A tryptophan on a short helix is the landmark of this site, where it keeps company with an arginine, a glutamate, a proline-rich strand and several glycine-containing loops. The target is a CHRD domain-containing protein from an unclassified Halalkaliarchaeum, or possibly one domain of that protein.

Target sequence: MVDRTYTSRRTALKLIGIGGGMLLGSGTATADHGGSHPGPTFFARLSDNPSIPGHDKVRSRGRGRVDLEGDSDGTELHFELHVANLEGGAFAAHIHGEGRADGPIWVTLYEGEPINDEKLTGTIRDDDVDKSVGTVRNLIWNELVEGNGVVNVHTKFESGGEIAGIVRPRPVGGWIAV

Starting sequence of the 63-residue minibinder: MRRRRRRARALRREMRRLIRYLPPREAEEYRTALAQMGDNEFLLYFYIRVLEYYLRARGLIRR

A model of the two together, with the target as the first chain:
């Protein structure tokens, strides 16, 4: 099993303080966090969910999660991508647009040698965002918050996408299921 | 700078309007968050959109 965290440790990957601010519950920043973070946050739960537009019927025990965290000015989105139990190795993962798993690629989260049972991190900047969206700020404000982004994970088992999930904003207080 | 403050006040007013549709417990958490955002237009706008998203999903407001 290859963990991108191991690779990133050589490059000083920062994973601290991502989990909703509980460990960061001190100082003036916590007084501002009414909803946990100084910037916008999103999540996507990834599965073989057939209800996602553009996601063909696929049977997979694969699961995944994407967590996104933006700065308070909307200039960057930091992400964590976790994939596990994929039927095939993931060679690509994207945020697709237009609310469809087969929509235009807005952001590439991963492309490379097949991976499985791994966690990856990265940073999305304006140059990483498709020109039709233009900027990270626009991606956050106008697209992701509306549910128009769909993460799709492409594997050797299903090159059109094995697991997918709709990107959703995280509400204040973390009451997503309410 | 003055234009930013005027815009922030309008955004805070809109967020307060939307918060009124929430149940009391959730509304109080959003009011606390609103106070903590100050005049940050980006965060105010973002959380207005988050409120709209979830209020629509619950059928508490129209599009």
């Amino acid at each position: 099993m290859v963990d991108r965290t191991y690779t990133s440790r050589r490059t000083a990957l920062k994973l601290i303080g991502i989990g909703g601010g509980m460990l960061l519950g001190s100082g003036t920043a916590t007084a501002d966090h009414g909803g946990s973070h100084p910037g916008p946050t999103f999540f996507a739960r990834l599965s073989d969910n057939p209800s996602i537009p553009g996601h063909d019927k696929v049977r997979s025990r694969g699961r995944g999660r994407v967590d996104l965290e933006g700065d308070s000015d909307g200039t960057e989105l930091h992400f964590e991508l976790h994939v596990a139990n994929l039927e095939g190795g993931a060679f690509a993962a994207h945020i697709h647009g237009e609310g469809r798993a087969d929509g235009p690629i807005w952001v590439t989260l991963y492309e490379g040698e097949p991976i499985n049972d791994e966690k990856l991190t990265g940073t999305i900047r304006d140059d990483d965002v498709d020109k039709s969206v233009g900027t990270v700020r626009n991606l956050i404000w106008n697209e992701l918050v509306e549910g128009n982004g769909v993460v799709n994970v492409h594997t050797k088992f299903e090159s059109g996408g094995e697991i997918a999930g709709i990107v959703r904003p995280r509400p204040v207080g973390g009451w997503i299921a309410v | 700078m003055r234009r930013r403050r005027r815009r922030a006040r309008a955004l805070r007013r809109e967020m307060r309007r939307l918060i009124r549709y929430l149940p009391p417990r959730e509304a109080e958490e959003y009011r606390t968050a609103l106070a903590q955002m100050g005049d940050n237009e980006f965060l105010l706008y973002f959380y207005i959109r988050v409120l709209e998203y979830y209020l629509r999903a619950r059928g508490l407001i129209r599009r």

All structures and effects here are computed, not measured, with each outcome drawn from a comparison of predicted interfaces.

The binder lays its third helix along the target, from the landmark W141 to the strand bearing P169, while its second helix meets the loop around target V172. Each mutant is made from, and compared with, the best design so far, called the current lead.

The first mutant combines Y30→I in helix 2 with F46→Q in helix 3. By the model's reckoning, it is a far weaker binder than the starting design. Binder Y30 ordinarily touches target V172 and hydrogen-bonds to its backbone, while binder F46 rests against target P40, F42, I140 and V145. The mutant has no reliable placement. Isoleucine cannot supply the hydrogen bond and glutamine brings a polar group to an oily patch, so either could be responsible.

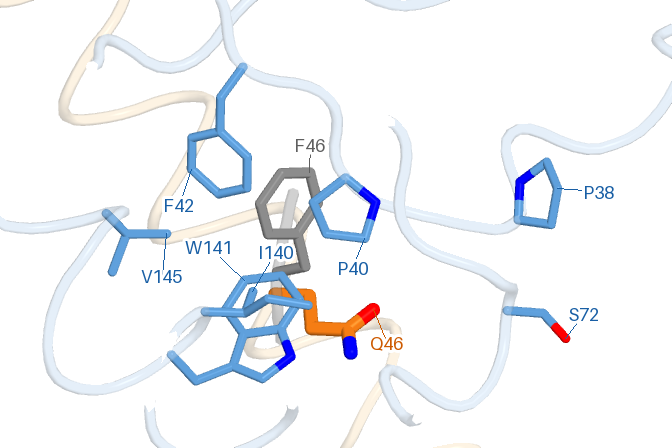
F46→Q near target P40, F42, I140 and V145, with the old side chain gray, the new one orange and target residues blue. Here and below, any dashes link polar atoms that lie close in one sampled model; some don't hold up in repeat predictions, and the text doesn't count them.

Next come E26→F and Y30→A, both in helix 2. In this model, they appear to leave the binder worse at binding the target. Phenylalanine touches target W175 just as the glutamate did, but alanine has no lasting contact with V172. Binder A33 also loses V172, and binder Y53 loosens from target E146. The missing tyrosine ring and hydroxyl are the likelier cause.

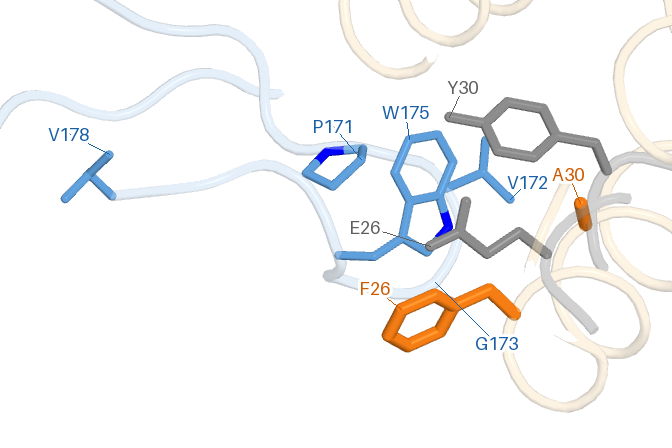
Y30→A and E26→F beside target P171, V172 and W175.

F42→S and R56→V alter opposite ends of helix 3. In simulations of the complex, this mutant binds much less favorably than the current lead. Binder F42 normally fills a pocket lined by target P40, S72, D73, G74, R137, I140 and W141, and binder R56 forms a salt bridge with target E146. With both replaced, the model cannot settle on an arrangement. Serine would presumably leave the pocket largely empty, and valine has no charge to offer.

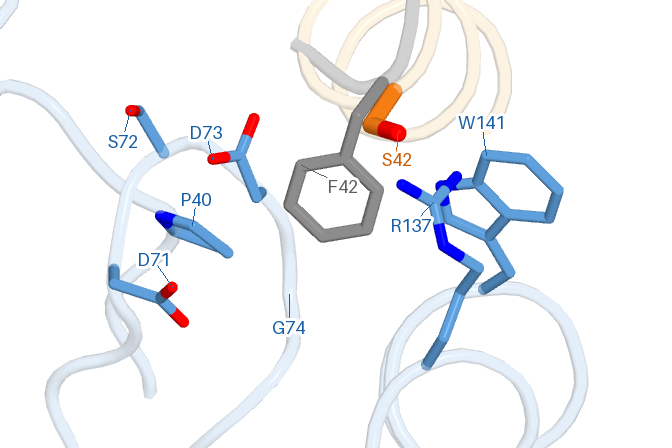
F42→S, laid onto the earlier design's pose, among target P40, S72, R137 and W141.

With A33→V in helix 2 and F46→V in helix 3, predicted binding moves upward. Position 33 keeps its contact with target V172 through a larger side chain. Valine at 46 retains target P40 and I140, exchanging target F42 and V145 for W141, and binder Y54 gains target I176. This patch apparently accepts a compact hydrocarbon in place of a ring. Neither substitution can be credited alone, and both are carried into the new lead.

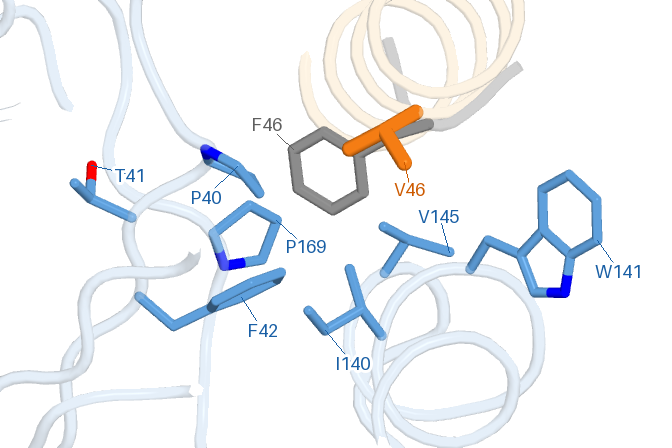
F46→V with target P40, F42, I140, W141 and V145.

The following mutant carries E29→A in helix 2 and Y54→H in helix 3. Its modelled grip on the target tightens. Alanine gives up the glutamate's hydrogen bond to target W175 and touches V172 instead. Histidine preserves the tyrosine's hydrogen bond to the backbone of target P169 and its contact with P171, though it packs less against P169 and I176. The binder shifts, and its E26 leaves W175. The contacts do not readily explain the gain, but both substitutions join the current lead.

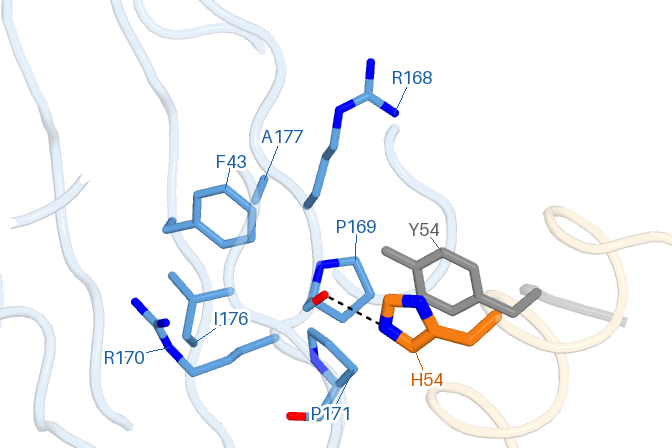
Y54→H against target P169, P171 and I176.

With L43→S and R49→N in helix 3, the predicted association deteriorates sharply. Serine replaces leucine's packing against target H37 and S72 with hydrogen bonds to both, still touching H37. Asparagine keeps target V145 but loses the arginine's salt bridge to E146 and its hydrogen bond to the W141 backbone. The binder moves, adding contacts with target H37 and I18 while its V33 loses V172 and its Y53 loosens from E146. The new contacts apparently cannot repay the lost charge pair and packing.

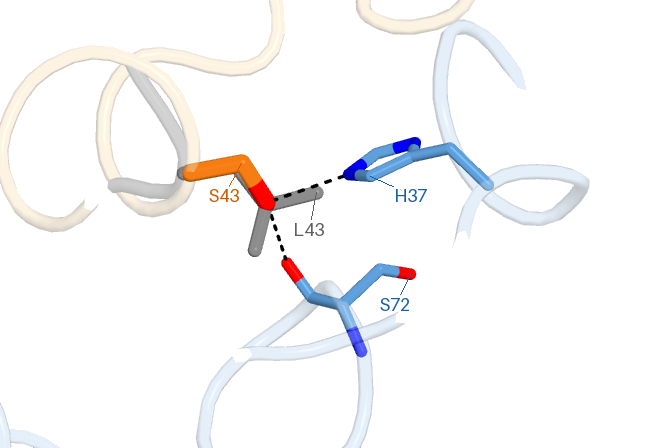
L43→S near target H37 and S72, with the old binder laid onto the new pose.

F42→L is then paired with Y53→H, also in helix 3. The model reckons this mutant a much weaker binder than the current lead. Binder Y53 normally lies against target E146 and P169 and hydrogen-bonds to R168, but here no trustworthy complex emerges. Leucine, though hydrophobic, may lack the broad, flat face that suits the pocket beside target W141, and histidine has less reach than tyrosine.

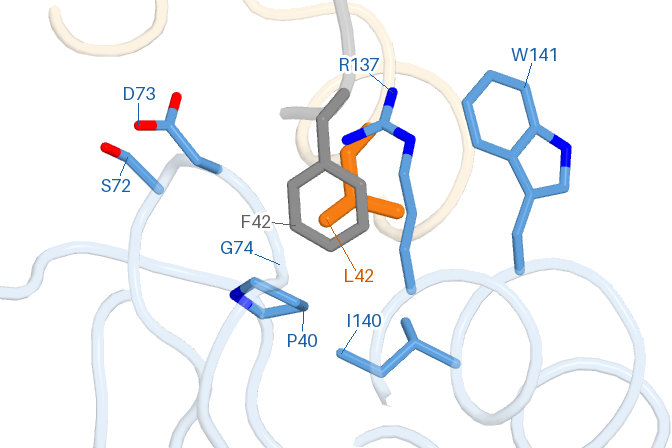
F42→L in the pocket of target P40, S72, R137, I140 and W141.

Y53→H returns, now with R56→N. In this model, the pair appears to make the binder worse at holding the target. Histidine keeps target P169 but loses E146 and the bond to R168. Position 56, whose arginine by now only grazes E146, disengages. As the binder shifts, its R63 pairs with E146 and its R49 loses the W141 backbone bond. Because a defined complex survives, the previous collapse probably owes much to F42→L.

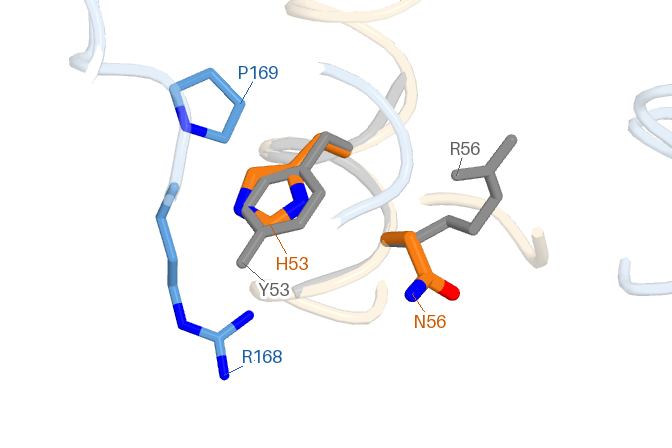
Y53→H and R56→N with target R168 and P169, the old binder laid onto the new pose.

The next substitutions are M37→Y in helix 2 and H54→L in helix 3. In simulation, the mutant binds far less favorably than the current lead. Position 37 trades a backbone hydrogen bond with target H37 for contact with P38, and binder L43 loses H37 as the pose changes. Leucine at 54 still touches target P171 but cannot bond to the P169 backbone. Tyrosine and histidine both make that bond, suggesting that this position needs a hydrogen-bond donor.

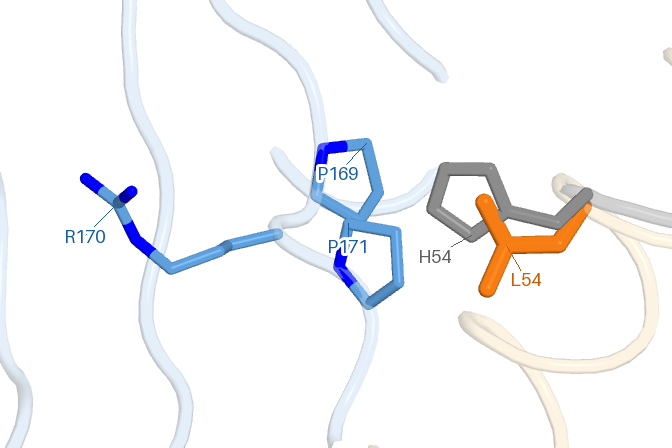
H54→L beside target P169, R170 and P171.

F42→A together with R49→E sends predicted binding steeply downward. The model finds no dependable way to seat this mutant. Alanine removes the ring from the pocket by target W141, and glutamate puts a negative charge where arginine paired with target E146. A cavity and a repulsion are both plausible, and their costs cannot be separated.

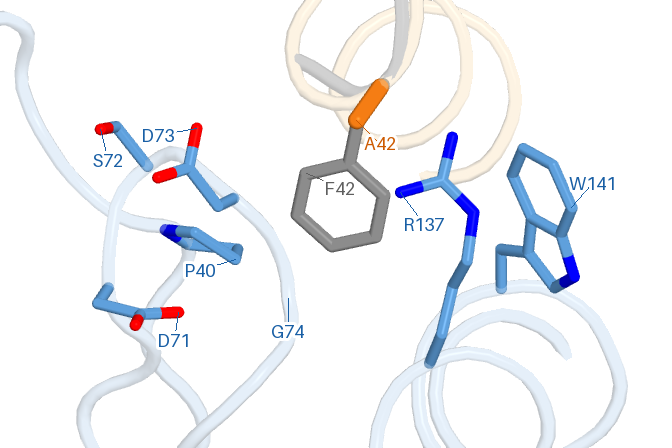
F42→A, laid onto the earlier design's pose, with target P40, S72, R137 and W141.

Another mutant has R25→L in helix 2 and V50→L in helix 3. Its computed grip loosens greatly. Position 25, previously uninvolved, now touches target A177, and the leucine at 50 adds target F42 and V145 to the valine's contact with P169. The binder is displaced, however: its L43 loses target H37, its R49 the W141 backbone bond, and its Y53 the packing against E146. Extra bulk at 50 may lever the helix out of place, so added contacts need not mean a better fit.

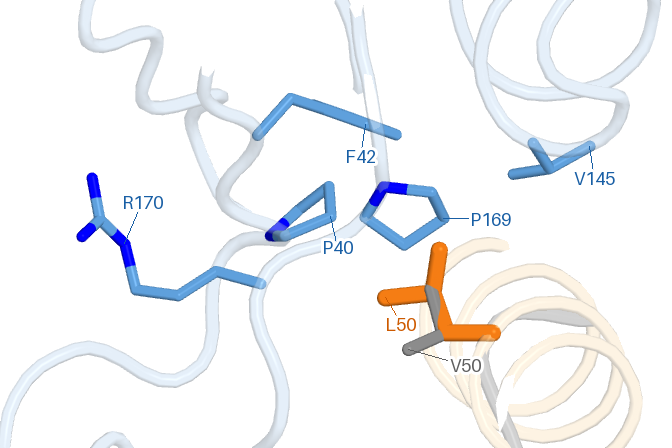
V50→L among target F42, V145 and P169.

With F42→L and Y53→Q, the modelled association seems to deteriorate severely. Neither the pocket contacts of binder F42 nor the R168 bond of binder Y53 can be traced, since the placement is again uncertain. Glutamine can hydrogen-bond but has no ring to lay against target P169. Every replacement of binder F42 so far has ended this way, whatever its partner.

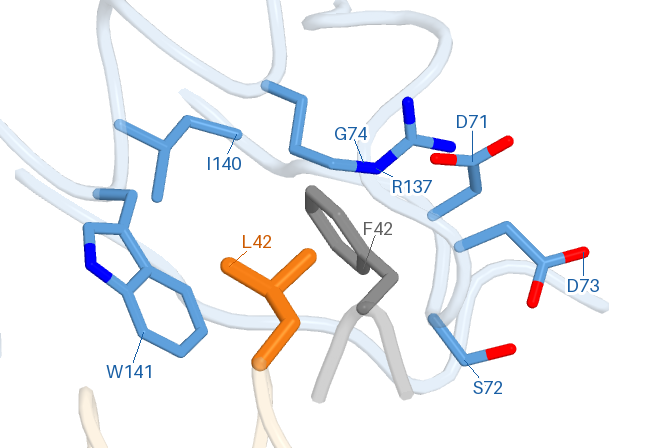
F42→L beside target S72, D73, R137, I140 and W141.

Y45→E and R49→Q lie a turn apart in helix 3. By the model's estimate, they make a far weaker binder than the current lead. Glutamate still touches target W141, though without tyrosine's aromatic face. Glutamine contacts W141 and V145 but forms neither the backbone hydrogen bond nor the E146 salt bridge. The pair also makes the binder more negative near an acidic residue, which probably adds to the cost.

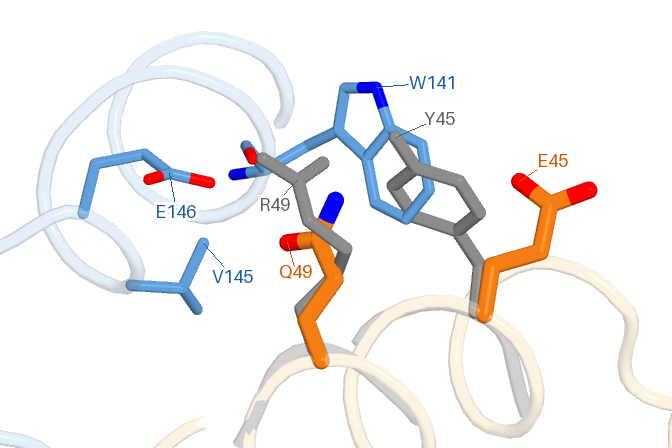
R49→Q and Y45→E facing target W141, V145 and E146.

Y30→E and Y53→R exchange tyrosines for charged residues. The model suggests that they leave the binder much worse at binding the target. The tyrosines had engaged target V172 and the R168–P169 strand, and without them no convincing complex forms. Glutamate is a poor partner for a valine, and arginine at 53, although near target E146, may be repelled by R168.

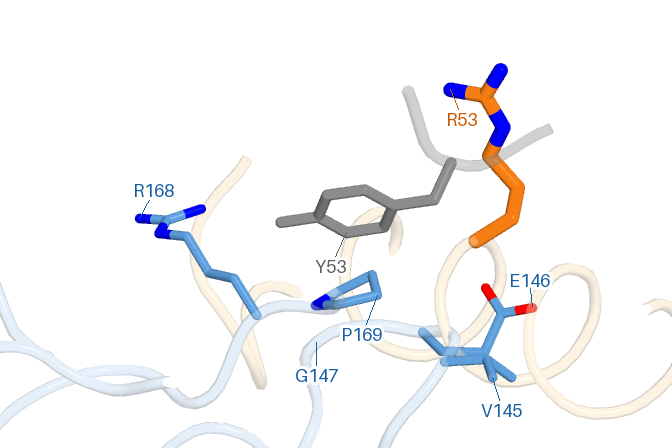
Y53→R, laid onto the earlier design's pose, near target E146, R168 and P169.

L43→A is next combined with Y53→H. The simulated complex is far less favorable than that of the current lead. Alanine only brushes target H37 and S72, and histidine again keeps just P169. The binder slides into new contacts with target H37, P38 and D73, while its N40 and F42 lose S72 and its A29 loses V172. Shortening side chains at both ends of the helix probably deprives it of support.

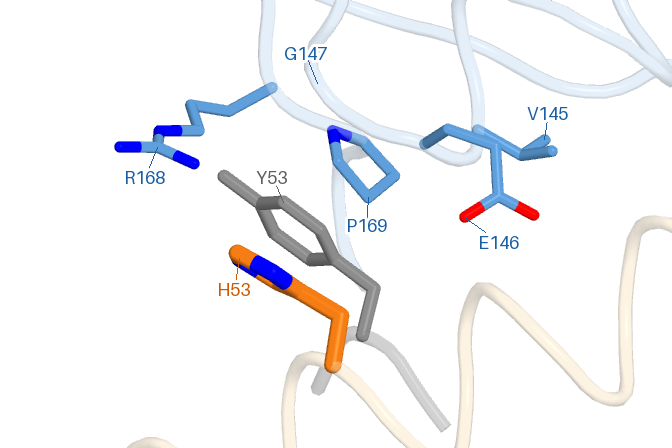
Y53→H with target E146, R168 and P169.

For L43→F with Y47→L, both in helix 3, predicted binding falls a long way. Phenylalanine keeps target S72 but exchanges H37 for G39 and W175. Leucine at 47 touches V172 and W175, giving up the tyrosine's contact with P40 and hydrogen bond to the G39 backbone. The shifted binder gains contacts with target D73, R170 and W175, but its A29, R49 and Y53 lose interactions with V172, W141 and E146, respectively. The lost bond, the bulkier ring or both may unseat it.

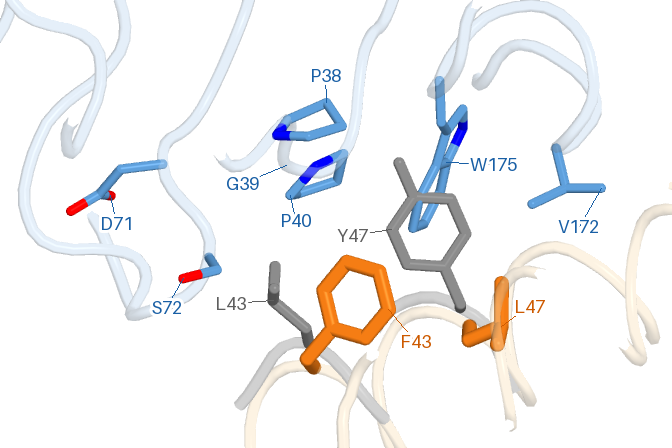
L43→F and Y47→L among target G39, P40, S72, V172 and W175.

T32→K in helix 2 comes with R49→K in helix 3. The mutant's predicted grip on the target tightens. Position 32 has no lasting target contact before or after. Lysine at 49 keeps target V145 and the E146 salt bridge but drops the W141 backbone bond, suggesting that charge matters more here than that bond. Binder Y47 gains a hydrogen bond to the target P38 backbone, binder Y53 packs against R168, and binder L43 loses H37. Both substitutions are kept, their separate contributions unknown.

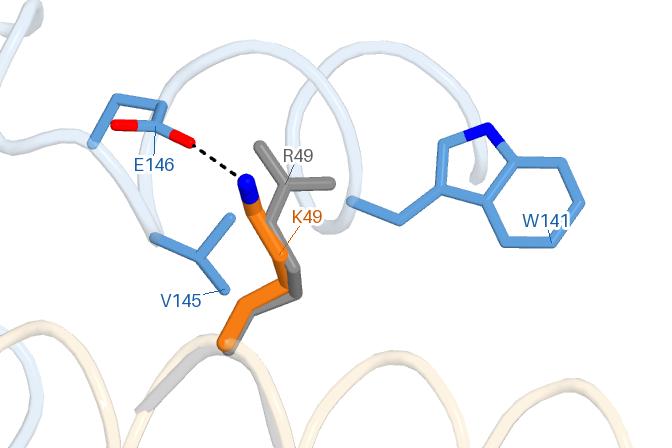
R49→K beside target W141, V145 and E146.

This mutant is the best design overall. It carries E29→A, T32→K, A33→V, F46→V, R49→K and Y54→H, has a confidently modelled interface, and is predicted to bind far better than the starting design.

Final sequence: MRRRRRRARALRREMRRLIRYLPPREAEAYRKVLAQMGDNEFLLYVYIKVLEYHLRARGLIRR

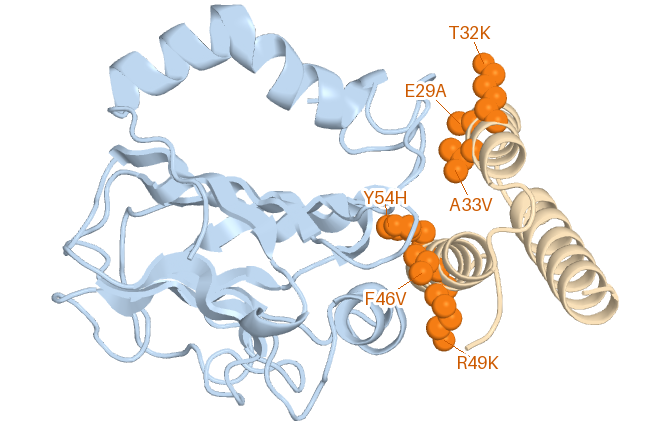
The whole final complex, with the target pale blue, the binder pale orange and side chains that differ from the start as orange spheres.

Because the substitutions come in pairs, the preferences of single positions remain inferences. The predictions favor a third helix anchored by phenylalanine at binder position 42, in the pocket between the target's S72 loop and W141. They favor leucine at 43, tyrosine at 45 against W141, and compact valines at 46 and 50. Position 49 calls for a long, positive side chain to meet target E146. Tyrosines at 30, 47 and 53 combine packing with hydrogen bonds to target V172, the P38–G39 backbone and R168, respectively, while position 54 suits a donor such as histidine for the P169 backbone. Small hydrophobic residues at 29 and 33 complete the cover over V172.

The predictions argue against removing the ring at 42, replacing those tyrosines, neutralizing or reversing the charge at 49, placing a purely hydrophobic residue at 54, and adding bulk at 43 or 50 that may push the helix away from its existing contacts.